Scientist: The target is a bacterial DUF4019 domain-containing protein. Its site combines a helical face, several strands and neighbouring loops, and the binder is a nanobody of 116 residues.

Target sequence: MPGCLSVTVAILLLGSLSPVDASQAKEAAAVKAALRWLKLVDDGNYGESWQSASAYFKSVIDNDRWQQIISGVRWPLGTVLNRTQSSTTYATELPGAPDGEYVVIQFDTSFENKRLGIETVTPMKDPDGVWRVSGYFIK

Starting nanobody: QLQLVESGGGLVQAGGSLRLSCTASGSPDAMGWFRQGPGKEREFVAVISWDGGSTYYVDSVKGRFTISRDNAKNTLYLQMNSLKSEDTAVYYCAAYIMGYIPQMYWGKGTRVTVSS

Predicted starting complex, target first:
């Protein structure tokens, strides 16, 4: 059970003609939001990356702490050399997350000081219906 | 669920020192200290990155407080020197976990009272 993403994967494996079309549209909107957000982070505009994040994201951490944490994560890596989207998964449940709509997006990303990075960006649909980033981490 | 257990609070005279400890049940991406003084909002005190390489302090404690981390013990420390009455507060350990969805975890707090 813990090593299987069955809850999230099972929801996404039940595709049909209509749900598949709707999922693709939601994924496209989420990808666009993720890429806009990543540009802010890549450019060192960490305050703006907080401002444009989801309400959930802002409720977890304040802007000043976010800037301090994300700079410590990204500064040692150097600039982005290449970023390629490798997966996109729509989900309505994520562990520890409030109920909602999420898109988990992974990128194969090389940085100056980390050749084989994997960035995971998770936009969520905010209460106003707009997709905004709610999670980010690098392996 | 990440658990945080603080210790080390107490009563100390102005000019004195205390060392706070916080043990985490896992390995968060950042840990820090916040404090809440009487009738005040909770405020940031200090934060340290997972690798221990980056530390940040609120201006009012710079040069007096030192945050550090022992990753082998999953323990965060706050060495508080040259304590002032305005440092009187409940001190909270906080941990931030990045992930698919970020989470912030809080300890129960440890009381520090600085008498003049």
């Amino acid at each position: 059970m813990p090593g299987c993403l069955s809850v999230t994967v099972a929801i996404l494996l039940l595709g049909s003609l209509s749900p598949v079309d709707a999922s693709q549209a939601k994924e496209a909107a989420a990808v666009k939001a993720a890429l806009r957000w990543l540009k802010l982070v890549d450019d060192g505009n960490y305050g703006e990356s907080w401002q444009s994040a989801s309400a959930y994201f802002k409720s977890v951490i304040d802007n000043d702490r976010w800037q301090q944490i994300i700079s410590g994560v990204r500064w040692p890596l150097g600039t982005v050399l290449n970023r390629t989207q490798s997966s996109t998964t729509y989900a309505t449940e994520l562990p520890g997350a409030p109920d909602g709509e999420y898109v988990v997006i992974q990128f194969d990303t090389s940085f100056e000081n980390k050749r084989l990075g994997i960035e995971t960006v998770t936009p969520m649909k905010d209460p106003d219906g707009v997709w905004r980033v709610s999670g980010y981490f690098i392996k | 669920q990440l658990q945080l257990v603080e210790s080390g609070g107490g009563l100390v005279q102005a000019g004195g020192s205390l060392r706070l400890s916080c043990t985490a049940s896992g390995s968060p991406d950042a840990m820090g200290w916040f404090r809440q003084g009487p009738g005040k909002e909770r405020e940031f005190v200090a934060v340290i990155s997972w690798d221990g390489g980056s530390t940040y302090y609120v201006d009012s404690v710079k040069g007096r407080f030192t945050i550090s981390r022992d990753n082998a013990k999953n323990t965060l420390y706050l060495q508080m020197n040259s304590l002032k009455s305005e440092d009187t507060a409940v001190y909270y350990c906080a941990a931030y976990i990045m992930g698919y969805i970020p989470q912030m975890y809080w300890g129960k707090g440890t009381r520090v009272t600085v008498s003049s």

Colleague: All structures and binding effects here are computed, not measured. Numbering runs sequentially along each chain, without an antibody scheme. Each design is compared with its parent, the best design so far.

Scientist: What happens with p.Tyr56Phe, p.Tyr100His and p.Pro102Ala in the nanobody?

Colleague: Together they are predicted to weaken binding greatly. In the parent, binder Tyr56 hydrogen-bonds to target Ser71. In the long CDR3 loop, Tyr100 lies against target Val104, Thr120 and Phe137, and Pro102 meets target Tyr56 and Ser134. Losing a hydroxyl and shrinking both loop residues may cost contact, but the variant has no reliable placement to show this.

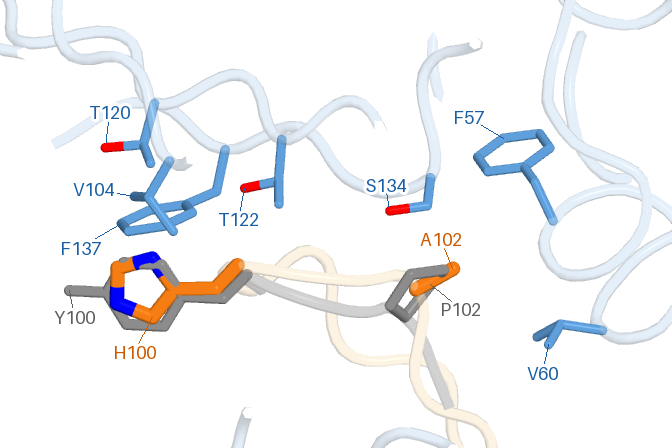
The mutations p.Tyr100His and p.Pro102Ala appear near target Val104, Ser134 and Phe137, with old side chains gray, new ones orange and target residues blue. Only one of the repeated predictions is pictured each time, with dashes for its possible hydrogen bonds; some don't hold up in repeat predictions, and the text doesn't count them.

Scientist: And p.Tyr56Asn alone?

Colleague: It is predicted to weaken binding. Asparagine still touches target Gln68 and now hydrogen-bonds to it, but the bond to Ser71 disappears, as does binder Met104's contact with target Ile61. Tyrosine's longer reach probably suits this helix better.

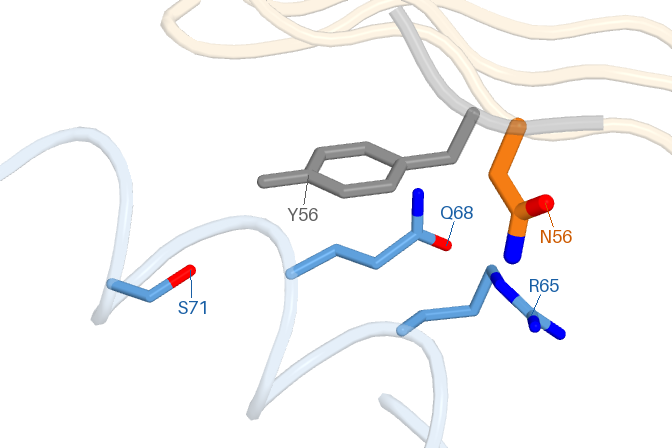
Target Arg65, Gln68 and Ser71 surround p.Tyr56Asn.

Scientist: What does p.Ile101Asp do?

Colleague: Predicted binding weakens sharply, and no dependable bound structure emerges. The parent's isoleucine nestles against target Tyr56, Ala97 and Tyr102. Aspartate would have to shed water to put its charge in that largely nonpolar patch, a likely reason for the loss.

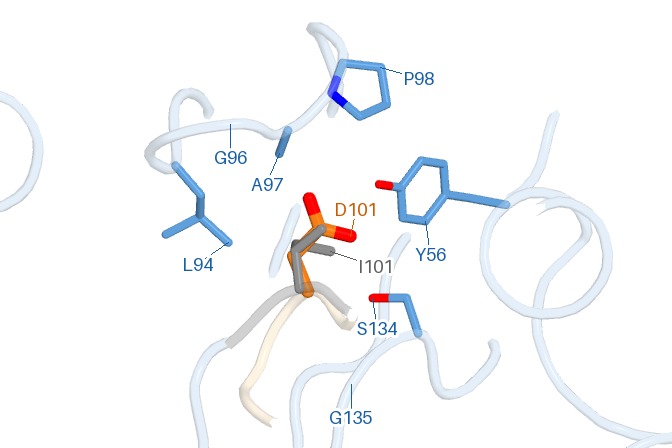
Overlaid on the parent's pose, p.Ile101Asp sits near target Tyr56, Leu94 and Ala97.

Scientist: Suppose p.Ile101Asp comes with p.Pro102Arg?

Colleague: That pair is also predicted to weaken binding greatly. Charges replace both the isoleucine beside target Ala97 and the proline beside target Tyr56 and Ser134. Arginine balances the net charge but presumably cannot restore the nonpolar fit, and the new contacts are uncertain.

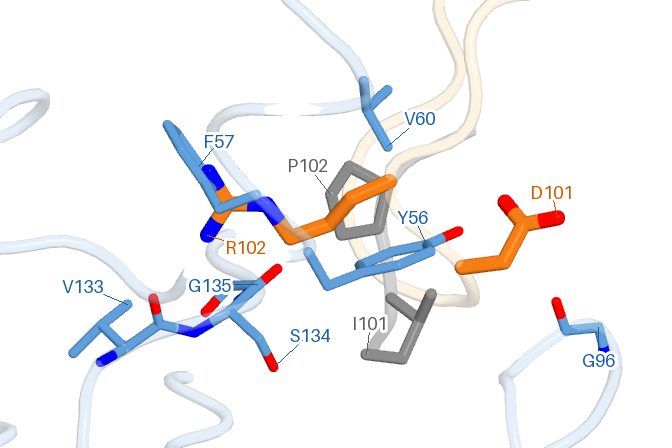
The mutations p.Ile101Asp and p.Pro102Arg are superimposed on the parent's pose beside target Tyr56, Phe57 and Ser134.

Scientist: How about p.Tyr56Ile with p.Met104Thr?

Colleague: Much weaker binding is predicted, with no trustworthy arrangement of the complex. Isoleucine cannot reproduce the tyrosine's hydrogen bond to target Ser71, and threonine is shorter and more polar than the methionine resting on target Val60 and Ile61. Either mutation could be responsible.

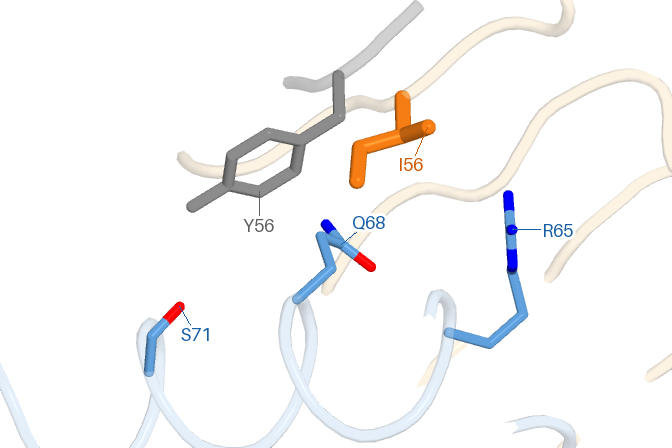
This view shows p.Tyr56Ile with target Arg65, Gln68 and Ser71.

Scientist: What about p.Tyr96His, p.Tyr100Phe and p.Ile101Val?

Colleague: They are predicted to weaken binding severely. The parent's Tyr96 covers target Ile61 and Ile69, and histidine offers a smaller, more polar ring. The other mutations trim a hydroxyl and a carbon from neighbouring interface residues. Small losses may add up, though the variant cannot be positioned well enough to tell.

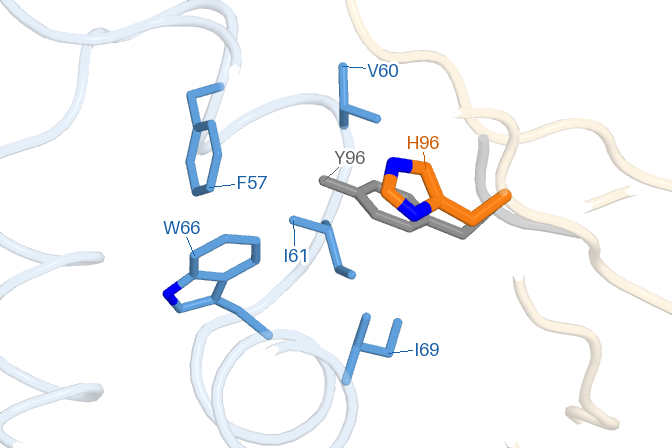
Placed on the parent's pose, p.Tyr96His appears with target Ile61, Trp66 and Ile69.

Scientist: How do p.Val47Asp, p.Tyr56Asp and p.Met98Tyr fare?

Colleague: Modelled binding becomes far weaker, leaving the geometry unresolved. In the parent, Val47 grazes target Gln68, binder Tyr56 leans on it, and Met98 fits against target Trp66, Tyr136 and Phe137. The aspartates may repel each other, or a rigid ring may not fit where flexible methionine does.

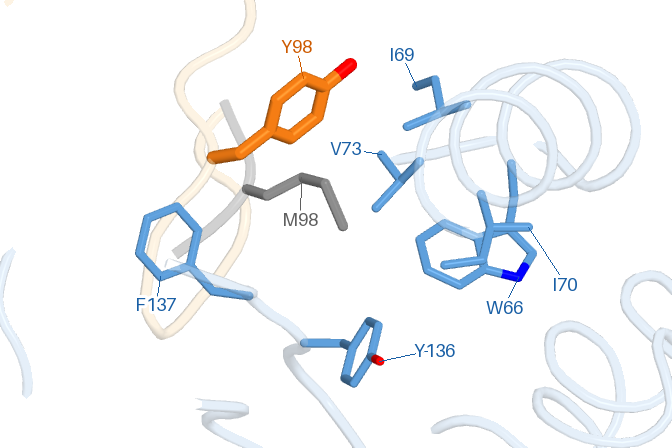
Target Trp66, Tyr136 and Phe137 frame p.Met98Tyr.

Scientist: And p.Ile101Pro with p.Met104Glu?

Colleague: This design is expected to weaken binding greatly. Proline constrains the backbone where isoleucine meets target Tyr56 and Tyr102, while glutamate puts a charge where methionine meets target Val60 and Ile61. No credible complex emerges, and the pair cannot tell us what either does alone.

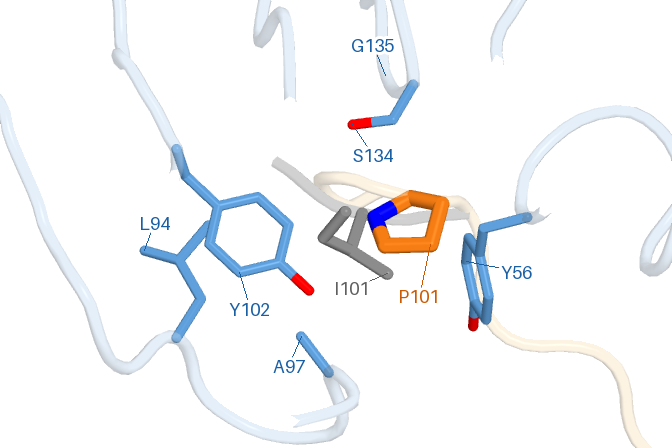
On the parent's pose, p.Ile101Pro is drawn beside target Tyr56, Ala97 and Tyr102.

Scientist: What does p.Tyr100Asp do by itself?

Colleague: It is predicted to weaken binding drastically, with no settled placement. Tyrosine spreads its ring over target Val104, Thr120 and Phe137 while its backbone hydrogen-bonds to Thr122. Aspartate could in principle keep that bond, so the likelier problem is a small, charged side chain on this strand surface.

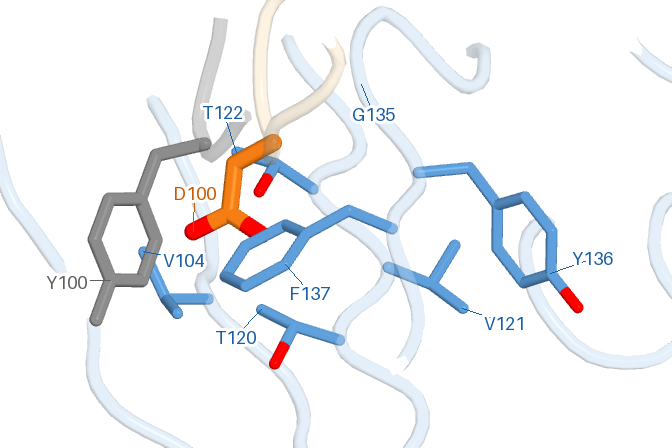
An overlay on the parent's pose shows p.Tyr100Asp near target Val104, Thr122 and Phe137.

Scientist: What follows from p.Tyr96Ala and p.Pro102Lys?

Colleague: Far weaker predicted binding, so the starting nanobody remains the parent. Alanine removes the ring covering target Ile61 and Ile69, and lysine adds a charge at the position facing target Tyr56. Both are plausible costs, although the variant's own contacts are unknown.

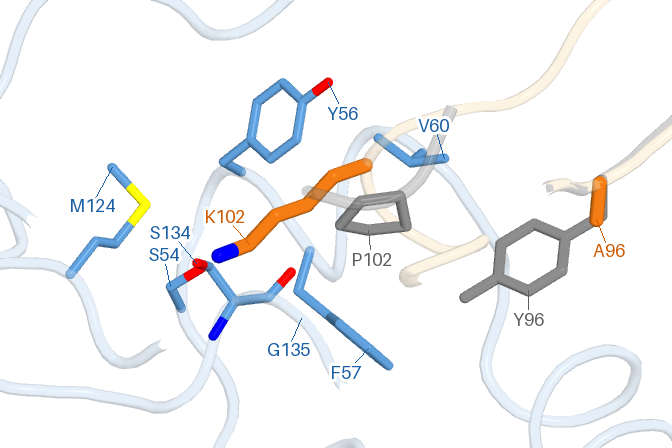
The design with p.Pro102Lys and p.Tyr96Ala is laid over the parent's pose near target Tyr56, Phe57 and Val60.

Scientist: And p.Pro102Ile alone?

Colleague: It is predicted to strengthen binding greatly, and this design becomes the parent. The backbone hydrogen bond to target Tyr56 survives, while isoleucine reaches a hydrophobic cluster of target Phe57, Val60, Ile61 and Trp66. A hydrogen bond also forms between its backbone and that of target Ser134. Proline lacks a backbone NH, so the gain plausibly reflects both a new donor and better filling. Elsewhere, binder Met98 gains target Val73, Gln103 loses its bond to target Gly96, and Met104 leaves target Ile61.

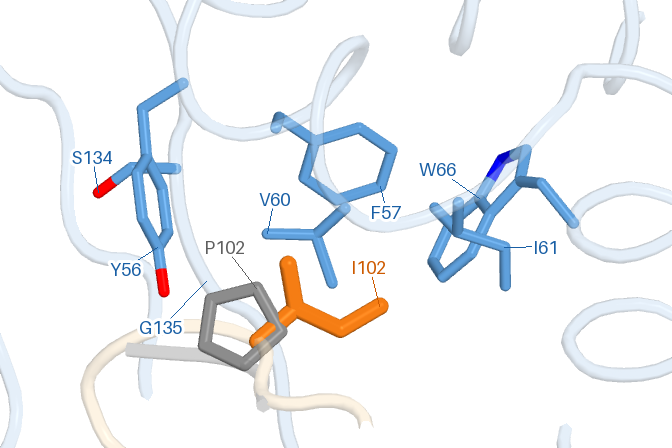
The mutation p.Pro102Ile is shown among target Phe57, Val60, Ile61, Trp66 and Ser134.

Scientist: On that parent, what about p.Val47His, p.Tyr100Trp and p.Ile101Glu?

Colleague: Binding is predicted to weaken steeply, and the binder finds no convincing position. Glutamate replaces the isoleucine against target Tyr56, Ala97 and Tyr102, echoing the earlier aspartate. The bulkier histidine by target Gln68 and tryptophan by target Val104 could also crowd the interface.

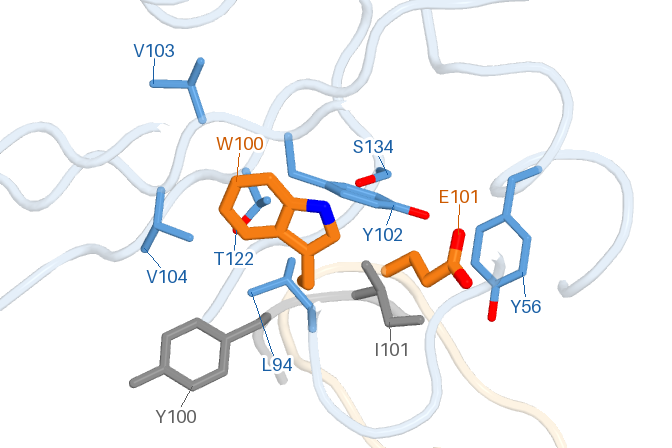
Set onto the parent's pose, p.Tyr100Trp and p.Ile101Glu appear with target Tyr56, Tyr102 and Val104.

Scientist: How does p.Tyr96Gln with p.Met104Tyr turn out?

Colleague: The prediction is much weaker binding. In this parent, Tyr96 contacts target Ile61, Arg65 and Ile69, and Met104 touches target Val60. A ring added at 104 apparently does not compensate for one removed at 96, or brings its own problem. The structure is too uncertain to decide.

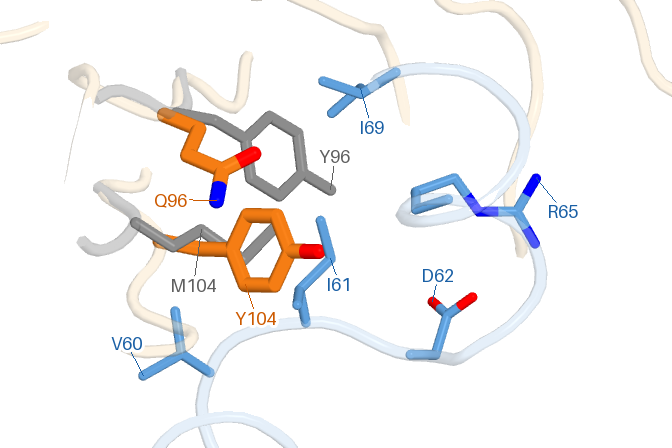
Target Val60, Ile61 and Arg65 accompany p.Tyr96Gln and p.Met104Tyr, overlaid on the parent's pose.

Scientist: What of p.Tyr96Gly and p.Tyr100Ser?

Colleague: They are predicted to weaken binding greatly, without a well-defined complex. One lost ring lies against the target's helical face around Ile69, the other against its strands around Val104. Such small replacements probably leave both surfaces uncovered.

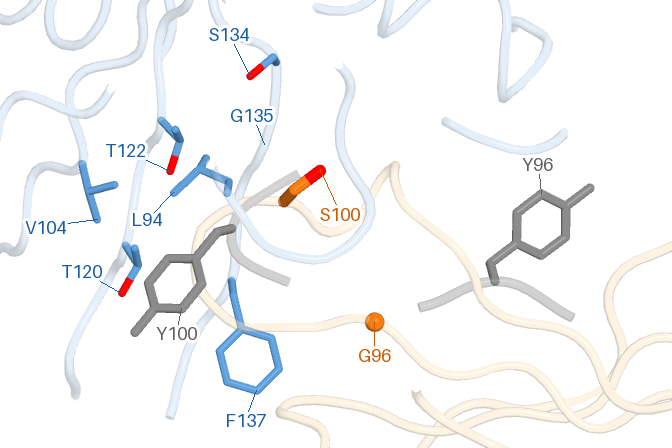
The design with p.Tyr100Ser and p.Tyr96Gly is viewed near target Val104, Thr120 and Phe137.

Scientist: And p.Tyr96Phe with p.Ile102Tyr?

Colleague: Computed binding is far weaker. Phenylalanine removes only a hydroxyl from the ring beside target Ile69, whereas tyrosine brings a large ring to the position facing target Phe57 and Trp66. Crowding at 102 seems plausible, but neither an isolated mutation nor a reliable structure confirms it.

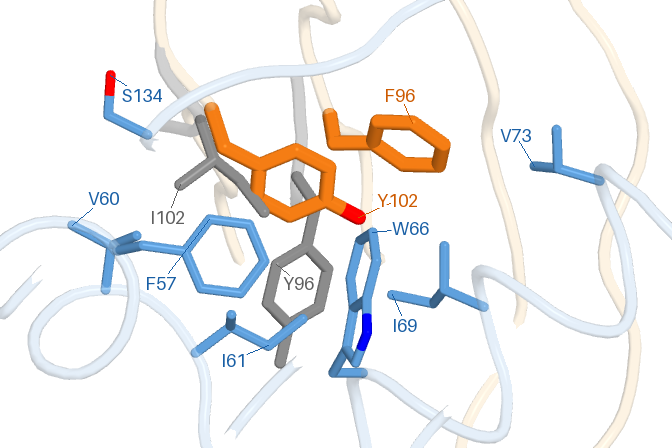
The mutations p.Ile102Tyr and p.Tyr96Phe appear among target Phe57, Trp66 and Ile69.

Scientist: What happens with p.Gly99Lys, p.Gln103Arg and p.Met104Glu?

Colleague: They are predicted to strengthen binding, and all three carry forward. Where Gly99 only skims the target, Lys99 rests against Thr120 and Phe137 and hydrogen-bonds through its backbone to Thr122. Position 104 trades target Val60 for a salt bridge with Arg65. Arg103, like the glutamine, makes only glancing contact.

Nearby, binder Asp29 gains target Phe137, and Val47 takes over from Ala30 against target Ile69. Binder Phe44 shifts from target Arg65 to Gln68, which binder Tyr56 leaves. The salt bridge may help, but no mutation earns the credit alone. Glu104 also appears in the unfavorable design with Pro101, so its context seems to matter.

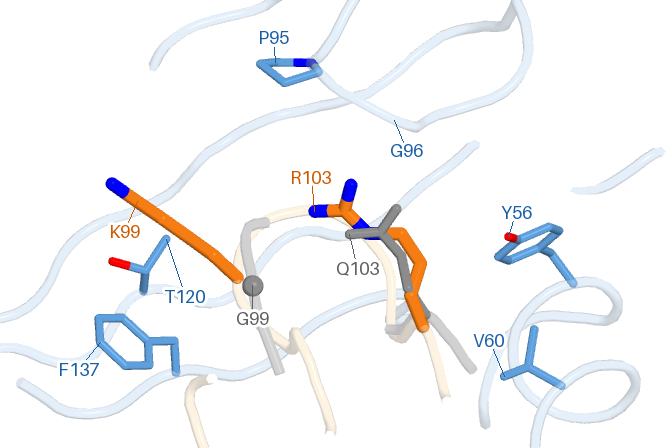
Target Pro95, Gly96, Thr120 and Phe137 are drawn around p.Gly99Lys and p.Gln103Arg.

Scientist: How about p.Ala30Arg and p.Gly52Thr?

Colleague: Stronger binding is predicted, so both are kept. Neither position has steady target contact in the parent. Arg30, in CDR1, now reaches target Val73, perhaps using the nonpolar stretch of its side chain. Thr52 still has no lasting partner, so contacts do not explain any contribution from it.

Binder Met98 gains contact with target Val73 but loses Trp66 and a backbone bond with Tyr136, and binder Ser54 leaves target Pro76. Relative to this parent, the backbones of Tyr100 and Ile102 gain hydrogen bonds to target Thr122 and Tyr56, respectively. The benefit may therefore be spread across the interface.

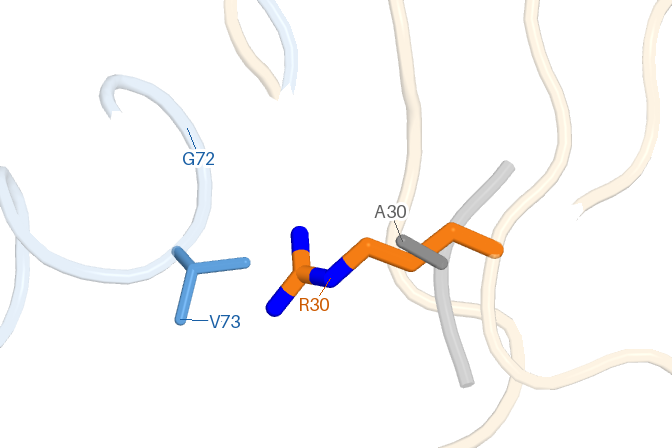
The mutation p.Ala30Arg is shown beside target Gly72 and Val73.

Scientist: Which design is best overall?

Colleague: The one carrying p.Ala30Arg, p.Gly52Thr, p.Gly99Lys, p.Pro102Ile, p.Gln103Arg and p.Met104Glu. It is predicted to bind far more strongly than the start, with a confidently modelled interface.

Final nanobody: QLQLVESGGGLVQAGGSLRLSCTASGSPDRMGWFRQGPGKEREFVAVISWDTGSTYYVDSVKGRFTISRDNAKNTLYLQMNSLKSEDTAVYYCAAYIMKYIIREYWGKGTRVTVSS

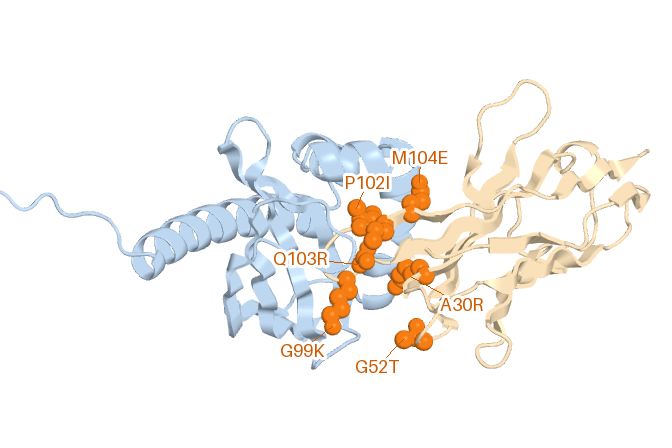
The whole final complex shows the target in pale blue and the binder in pale orange, with side chains that differ from the start as orange spheres.

Scientist: So what does this target want from a binder?

Colleague: The predictions favor a hydrophobic CDR3 core supported by backbone hydrogen bonds. Single mutations give the clearest evidence. At binder position 102, a branched aliphatic side chain fills the patch around target Phe57 and Trp66 while the backbone pairs with Ser134. Nonpolar Ile101 suits target Tyr56, Ala97 and Tyr102, and aromatic Tyr100 covers target Leu94, Pro95 and Val104 in the final complex. Outside that loop, tyrosine is preferred to asparagine at binder position 56, beside target Ser71.

Combined mutations give more tentative support to binder Tyr96 and Met98 against target Ile69, and to charged residues around the core: Glu104 paired with target Arg65, Lys99 along Phe137, Arg103 bonded to the backbone of Pro95, and Arg30 on Val73. The predictions argue against aspartate at 100 or 101 and, less directly, against removing the ring at 96 or putting a charge or bulky ring at 102.